The surface this antibody covers, on an XRE family transcriptional regulator from Streptomyces, is mostly helical. One helix presents a mixture of hydrophobic and charged side chains, a short loop follows, and neighbouring helical stretches complete the patch.

The target sequence is: MAKARRTRPVAAEVRDEYAATRLRHELGFAVRTRRIELGLSQEEVGRRAHMTQSAVARFEAGGTVPSLPVLDRLAGALQLDLRVEMTPHAAGA

The starting antibody Fv is: VH: QVQLVQSGAEVKKPGASVKVSCKAFGYTFTSDNIHWVRQAPGQGLEWVGWIVPKLGKTNYAQKFQGRVTMTRDTSISTAYMELSRLRSDDTAVYYCARLDLKLLISDIWGQGTMVTVSS VL: DIQMTQSPSSVSASVGDRVTIACRASESIAGFLNWYQQRPGKAPQLLIYAASRLQSGVPSRFSGSGSGTDFTLTINSLQPEDFATYYCQQDVTKPYTFGGGTKLEIK

Predicted complex (target, then binder):
Amino acid sequence: MAKARRTRPVAAEVRDEYAATRLRHELGFAVRTRRIELGLSQEEVGRRAHMTQSAVARFEAGGTVPSLPVLDRLAGALQLDLRVEMTPHAAGA
Amino acid sequence: QVQLVQSGAEVKKPGASVKVSCKAFGYTFTSDNIHWVRQAPGQGLEWVGWIVPKLGKTNYAQKFQGRVTMTRDTSISTAYMELSRLRSDDTAVYYCARLDLKLLISDIWGQGTMVTVSS
Amino acid sequence: DIQMTQSPSSVSASVGDRVTIACRASESIAGFLNWYQQRPGKAPQLLIYAASRLQSGVPSRFSGSGSGTDFTLTINSLQPEDFATYYCQQDVTKPYTFGGGTKLEIK
């Protein structure tokens, strides 16, 4: 019964927040790296993806959570294929 | 051994141009980018721009736009920076540095090229 | 342009001391901050990237911290070879500006 709710440890909640933050920074870094590989300015990427330069900069820094349509436009602007995978956590104790 | 070797010191008059070379050794020249950074005597570091050797694409600091041209010759693993319409405040040591694309860090620097602009 | 302000502009310290150098950005640069060491007459050398990550071959007495706008470089147990000028640099957006430098003088 749900009344035995001593189930969600504080460590799991902290891990969830860390994972979400890490994902934003990983996506931002991937976009930034690819843009620089292609020799593009943030302004040029913004033009291709229909975003402002400041929005590109904010995304690269991990400062925003993009929608899937925005992320897909960014991927297209950077000649990337977007793939999303969800995998089970490694066995926790 | 990975290194960047730059051309020798230059003395120029105001209004002239200078072209500094940066030859890469010990890595695939087109795998990474090249920054250019300058340092006036007794002063700090100032970013000039970069070039993507694989593509020949460039990005310059706005301050230098219209006066700087960065090029490369991939057949001899060499990057170039040309600065035109020189003035006395362009007197500086000019460095090239490799921008490692895996970590986006400037891990290898050339020895520097002194450019002196005097009338 | 993002201005990078270093303090102090110079510091005099003895071998074995702990030295802390501050770098402040005029707007958030998240963690996109690098630290360089420049010995007299030499090219800059990368010490720290991504605010706190130690470059390969750099002694562990160097450490970096901070995020957003306020960053520090710390040198524990100062050695004679640490006499140099130290620069921070943001690499969020061009121009990739450097701080004005901190000259470390060994007493």
């Amino acid at each position: 019964m749900a009344k035995a709710r001593r189930t969600r440890p504080v460590a799991a909640e902290v891990r969830d927040e860390y994972a979400a933050t890490r994902l934003r920074h990983e996506l931002g870094f991937a976009v930034r790296t690819r843009r620089i590989e292609l020799g593009l300015s943030q302004e040029e990427v913004g033009r291709r993806a229909h975003m402002t330069q400041s929005a590109v900069a904010r995304f690269e820094a991990g400062g925003t959570v993009p929608s899937l349509p925005v992320l897909d436009r960014l991927a297209g602007a950077l000649q990337l294929d977007l793939r999303v995978e969800m995998t089970p956590h490694a066995a926790g104790a | 051994q990975v290194q960047l070797v730059q051309s020798g010191a230059e003395v120029k008059k105001p209004g002239a141009s200078v072209k500094v070379s940066c030859k890469a050794f010990g890595y695939t020249f087109t795998s990474d980018n090249i920054h250019w950074v300058r340092q006036a005597p007794g002063q700090g570091l100032e970013w000039v721009g970069w070039i993507v050797p694989k593509l020949g694409k460039t990005n310059y600091a706005q301050k230098f736009q219209g006066r700087v041209t960065m090029t490369r010759d991939t057949s001899i693993s060499t990057a170039y920076m040309e600065l035109s319409r020189l003035r006395s405040d362009d007197t500086a040591v000019y460095y090239c540095a490799r921008l490692d694309l895996k970590l986006l860090i400037s891990d290898i620097w050339g020895q520097g090229t002194m450019v002196t602009v005097s009338s | 342009d993002i201005q990078m302000t270093q303090s102090p502009s110079s510091v005099s310290a003895s071998v074995g001391d702990r030295v802390t150098i501050a770098c402040r950005a005029s707007e958030s640069i998240a963690g996109f901050l690098n630290w360089y060491q420049q010995r007299p007459g030499k090219a800059p050398q990368l010490l720290i990237y991504a605010a706190s990550r130690l470059q390969s071959g750099v002694p562990s007495r160097f450490s970096g911290s901070g995020s957003g706008t306020d960053f520090t470089l710390t040198i524990n147990s100062l050695q004679p070879e640490d006499f140099a000028t130290y620069y921070c640099q943001q690499d969020v957006t061009k121009p990739y500006t450097f701080g004005g430098g901190t000259k470390l003088e060994i007493k």

Residues are numbered sequentially along each chain, not by an antibody scheme. All structures and binding effects here come from computation rather than experiment, and they may be mistaken. Each round alters the current lead, which at first is the starting design.

What happens with heavy-chain L55Y, where the leucine in CDR-H2 rests against target L38? Predicted affinity stays about level, and the mutation is not kept. Tyrosine lies against L38 just as leucine does, which suggests that its ring and hydroxyl find little extra to do.

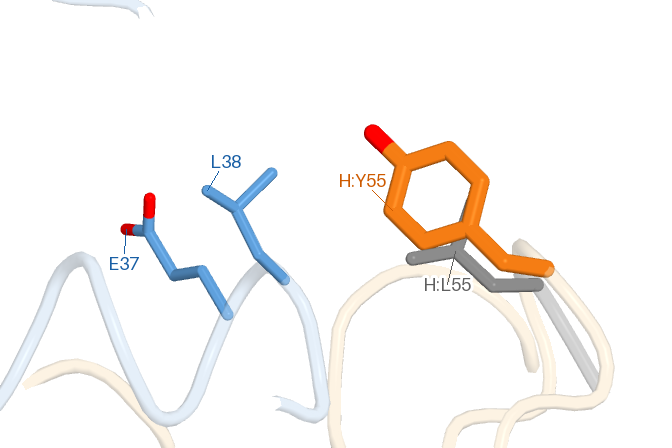
Heavy-chain L55Y is shown beside target E37 and L38, with the old side chain gray, the new one orange and target residues blue. These views use one predicted model apiece and draw its polar contacts as dashes; the text counts only contacts that most of the models share.

How about heavy-chain L104P, at a CDR-H3 leucine that nestles among target F29, R32, T33 and I36? The modelled interaction gets much weaker. No reliable arrangement of the complex emerges, so there are no new contacts to read. Proline probably cannot cover the same stretch of helix, and its ring may also distort the antibody loop.

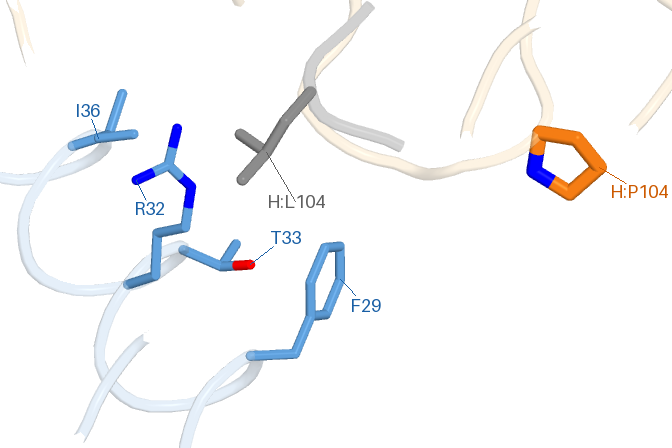
Heavy-chain L104P is overlaid on the earlier design's pose, with target F29, R32, T33 and I36.

What does heavy-chain L104Q do in place of that same helix-facing leucine? Predicted affinity falls, and the antibody's placement is uncertain. Glutamine leaves the backbone flexible, but its polar amide is presumably a poor partner for target F29 and I36.

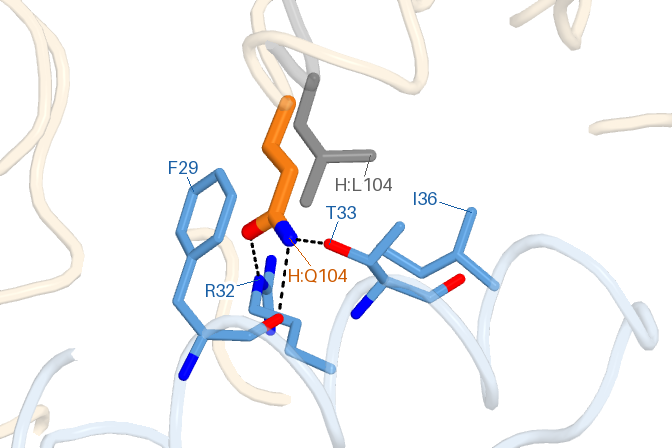
Heavy-chain L104Q appears with target F29, R32, T33 and I36.

And heavy-chain L104M, which offers those target residues a different hydrophobic side chain? This is a large predicted loss, again without a trustworthy binding geometry. Hydrophobicity alone is apparently insufficient: leucine's compact, branched shape may fit where the longer, more flexible methionine does not. The current lead keeps its leucine.

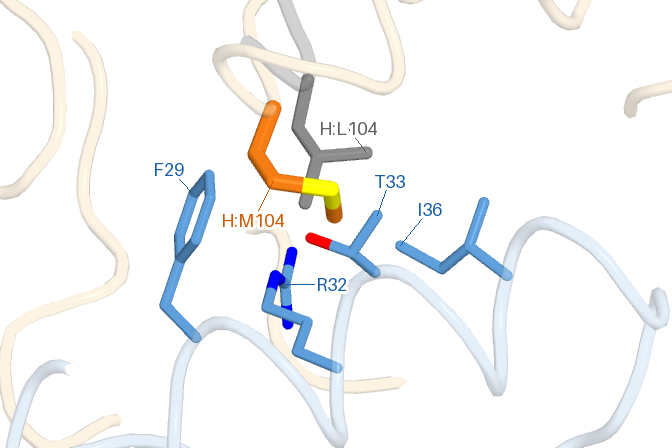
Heavy-chain L104M is drawn near target F29, R32, T33 and I36.

What follows from pairing heavy-chain N59H with light-chain T93Q? The asparagine hydrogen-bonds to the backbone of target G39, and the threonine to target Q42. The pair is predicted to bind far more weakly and is dropped. Its contacts cannot be assigned with confidence. Both replacements are bulkier and could upset short polar contacts, but this round cannot separate their effects.

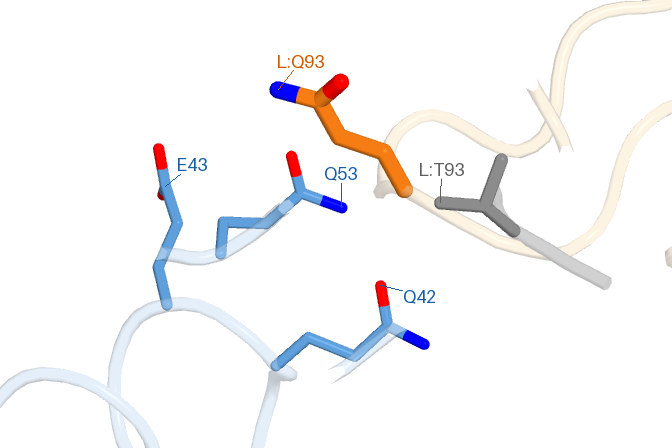
Light-chain T93Q is shown with target Q42, E43 and Q53.

Suppose heavy-chain N33Q comes with light-chain A30G: what then? The CDR-H1 asparagine forms a hydrogen bond to the backbone of target I36, while the CDR-L1 alanine only grazes target A61. Predicted affinity falls steeply, and the model settles on no dependable complex. Glutamine's extra methylene might misplace the amide, or glycine might loosen its loop. Neither mutation is kept.

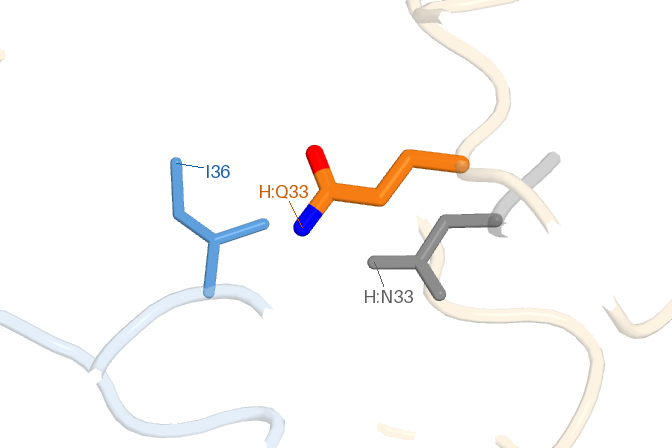
Heavy-chain N33Q appears beside target I36.

How does the design respond to heavy-chain L103R with light-chain A30S, where the old residues just brush target F29 and A61, respectively? The modelled interaction is essentially unchanged, so the current lead stands. Arginine finds no lasting partner on the target, and serine still only skims A61. Both positions seem peripheral enough to accept these polar residues, although opposing effects could be cancelling.

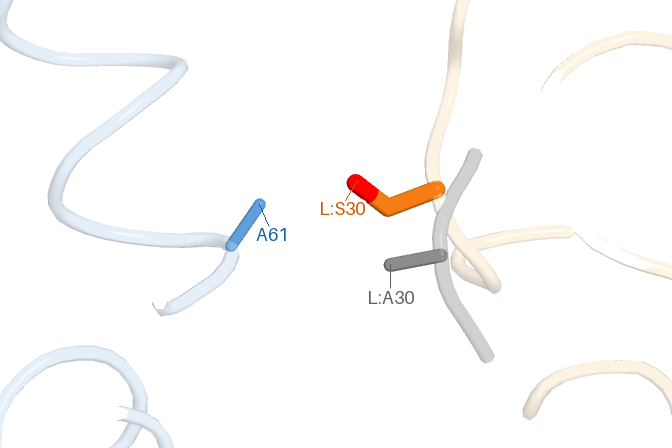
Light-chain A30S is drawn next to target A61.

What if heavy-chain K57Q and light-chain D91L remove two charges at once? The lysine lies against target G39 and forms a salt bridge with E44, though it is also near the like-charged R48. The aspartate holds target R32 through a salt bridge and a backbone hydrogen bond. The combination is expected to reduce affinity greatly and is set aside. With no credible structure to inspect, leaving R32 without its countercharge is a plausible cause, but the lysine mutation may contribute too.

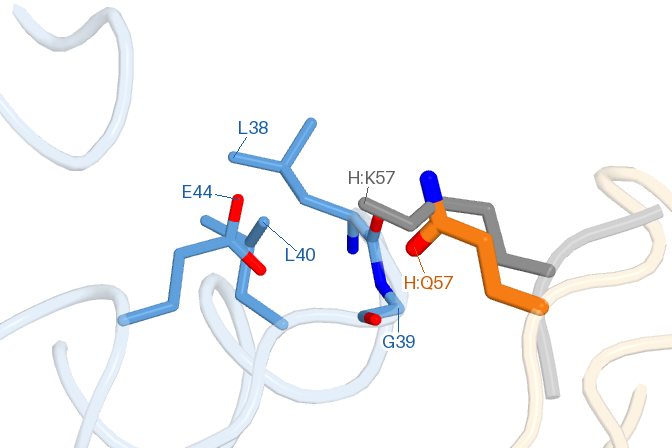
Heavy-chain K57Q is shown with target L38, G39, L40 and E44.

What about light-chain D91K alone, replacing the CDR-L3 aspartate paired with target R32? The result is a large predicted loss, with the binding geometry unresolved. Lysine would put a positive charge next to an arginine. Together with the preceding round, this suggests that the position needs its negative charge, and aspartate stays.

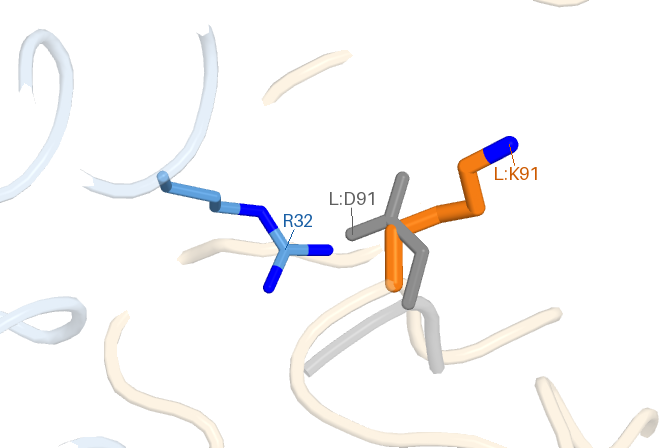
Light-chain D91K is superimposed on the earlier design's pose, beside target R32.

Where do heavy-chain V52N and L55W take the design? The valine lightly touches target I36, E37 and G39, and the leucine leans on target L38. The modelled interaction gets far weaker, and neither mutation is carried forward. No clear placement emerges. Asparagine may be too polar for its surroundings, or tryptophan too large, although the tolerance of tyrosine shows that an aromatic ring can fit at heavy-chain position 55.

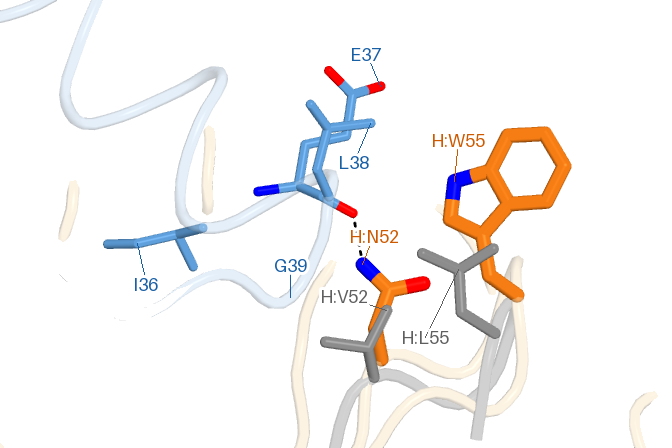
Heavy-chain V52N and L55W appear with target I36, E37, L38 and G39.

What should we expect from light-chain K94V, at a CDR-L3 lysine that scarcely reaches target S41? Predicted affinity rises, and this variant becomes the current lead. Valine itself makes no persistent target contact. Elsewhere, heavy-chain W50 now presses against target G39, while heavy-chain N59 loses its hydrogen bond to that residue's backbone. The contacts do not readily explain the gain; perhaps removing a long, charged side chain lets the loops settle differently.

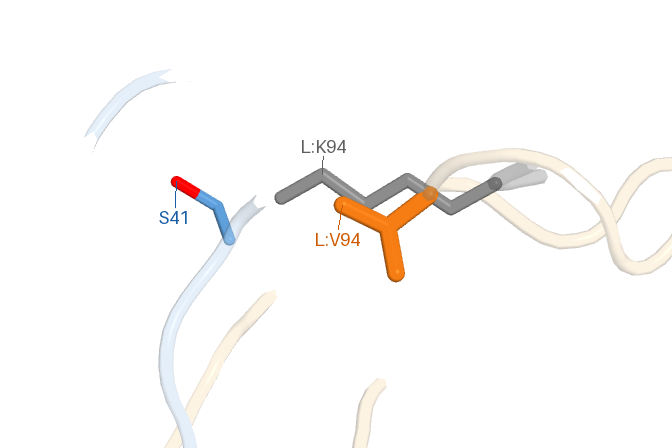
Light-chain K94V is drawn beside target S41.

With that valine in place, what does light-chain F32H do to a CDR-L1 ring that lies across target R32, E60 and A61? The variant is predicted to bind more weakly, so phenylalanine remains. Histidine still meets R32 and A61 but no longer E60. Its smaller, more polar ring probably covers this surface less well.

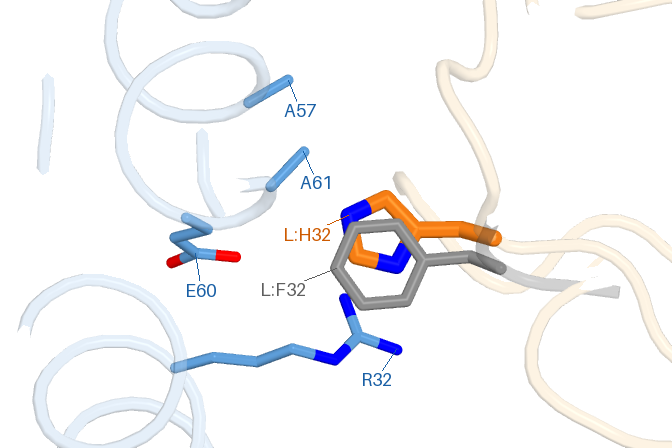
Light-chain F32H is shown among target R32, A57, E60 and A61.

How does heavy-chain L55I fare, moving the branch point of the leucine that touches target L38? There is no appreciable predicted change, and the current lead is retained. Isoleucine keeps the contact with L38, as tyrosine does, so this spot seems to accept several shapes of largely nonpolar side chain.

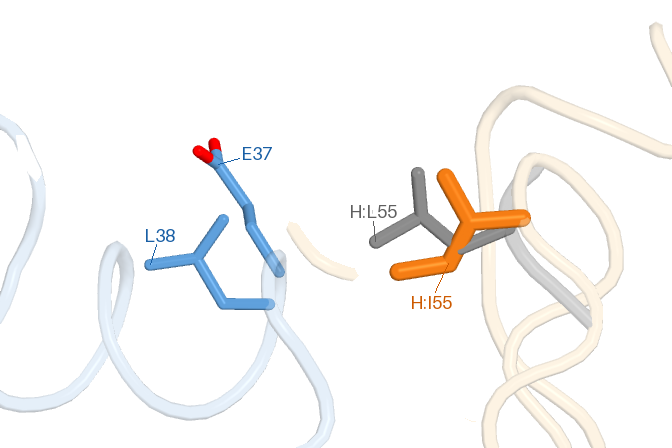
Heavy-chain L55I appears with target E37 and L38.

What does heavy-chain V52N do by itself, given the valine's faint contacts with target I36, E37 and G39? Predicted affinity falls sharply, no convincing complex is found, and valine stays. This mutation could therefore account for the earlier loss alongside heavy-chain L55W, leaving tryptophan's own effect unknown. Such light contacts hardly explain the result, but valine may support the shape of CDR-H2, or occupy a space where an amide would shed water without gaining partners.

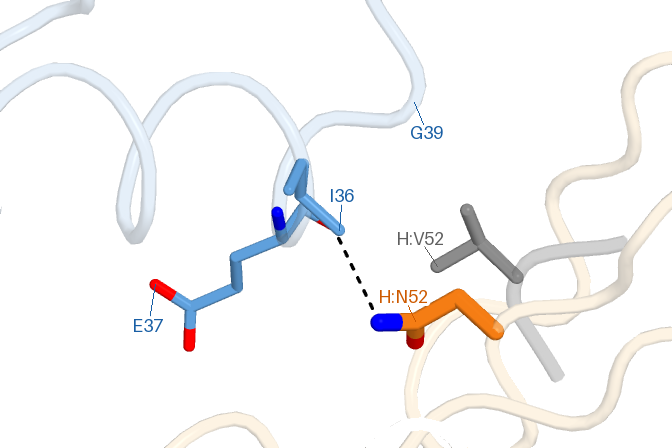
Heavy-chain V52N is drawn with target I36, E37 and G39.

What does heavy-chain L104P do now that the current lead carries light-chain K94V? The leucine it replaces still sits on target F29, R32, T33 and I36. Once more there is a large predicted loss with no reliable placement, and proline is discarded. The light-chain mutation apparently does nothing to relieve the need for leucine here.

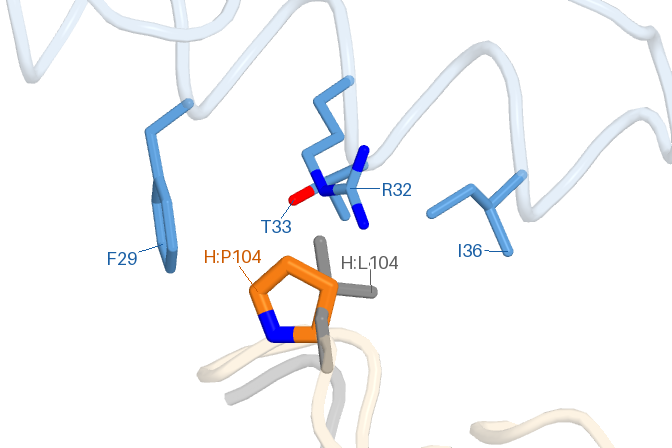
Heavy-chain L104P is shown against target F29, R32, T33 and I36.

What comes of combining light-chain A30S and T93D? The alanine makes glancing contact with target A61, and the threonine hydrogen-bonds to target Q42. The pair is expected to enhance affinity greatly, and both mutations enter the current lead. Serine still only grazes A61. Aspartate forms a salt bridge with target R35, fits against S41 and Q42, and hydrogen-bonds to the Q42 backbone. Nearby, light-chain V92 gains a backbone hydrogen bond to target R35, and light-chain V94 now rests on target S41. A reasonable inference is that the new charge pair draws CDR-L3 against the target, but neither mutation is tested alone, so the gain belongs to the two together.

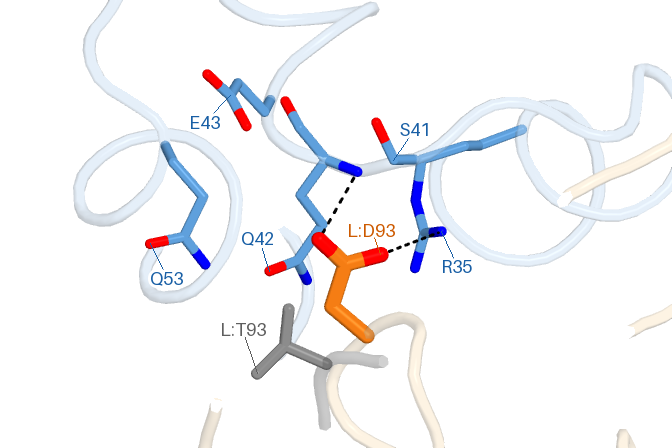
Light-chain T93D appears with target R35, S41, Q42, E43 and Q53.

The best design of the series carries light-chain A30S, T93D and K94V with an unchanged heavy chain. It is predicted to bind much more tightly than the start, and its interface is modelled with confidence.

Its sequence is: VH: QVQLVQSGAEVKKPGASVKVSCKAFGYTFTSDNIHWVRQAPGQGLEWVGWIVPKLGKTNYAQKFQGRVTMTRDTSISTAYMELSRLRSDDTAVYYCARLDLKLLISDIWGQGTMVTVSS VL: DIQMTQSPSSVSASVGDRVTIACRASESISGFLNWYQQRPGKAPQLLIYAASRLQSGVPSRFSGSGSGTDFTLTINSLQPEDFATYYCQQDVDVPYTFGGGTKLEIK

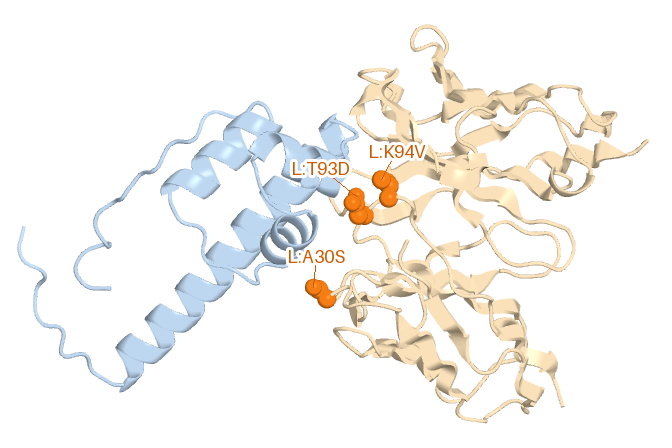
The whole final complex is shown with the target pale blue, the binder pale orange and the side chains that differ from the start as orange spheres.

So what does this target want from a binder? The predictions favor acidic side chains facing its helix arginines: light-chain D91 opposite target R32, and light-chain D93, introduced alongside S30, opposite target R35. Between them, light-chain V92 supplies backbone hydrogen bonds, and valine is preferred to lysine at light-chain position 94.

They also favor closely fitted hydrophobic residues, with leucine at heavy-chain 104 against target F29, R32, T33 and I36, phenylalanine at light-chain 32 across target R32, E60 and A61, and valine at heavy-chain 52 despite its light touch. Heavy-chain W50 and L101, which are never varied, add packing around target I36, while heavy-chain N33 and K57 hydrogen-bond to the target backbone at I36 and G39. There is more freedom at heavy-chain 55, where leucine, isoleucine and tyrosine fare alike.

The predictions argue against proline, glutamine or methionine at heavy-chain 104, asparagine at heavy-chain 52, histidine at light-chain 32, and a positive charge at light-chain 91. Overall, they favor a binder that preserves the nonpolar fit along the target's helix and gives both of its contacted arginines a negatively charged partner.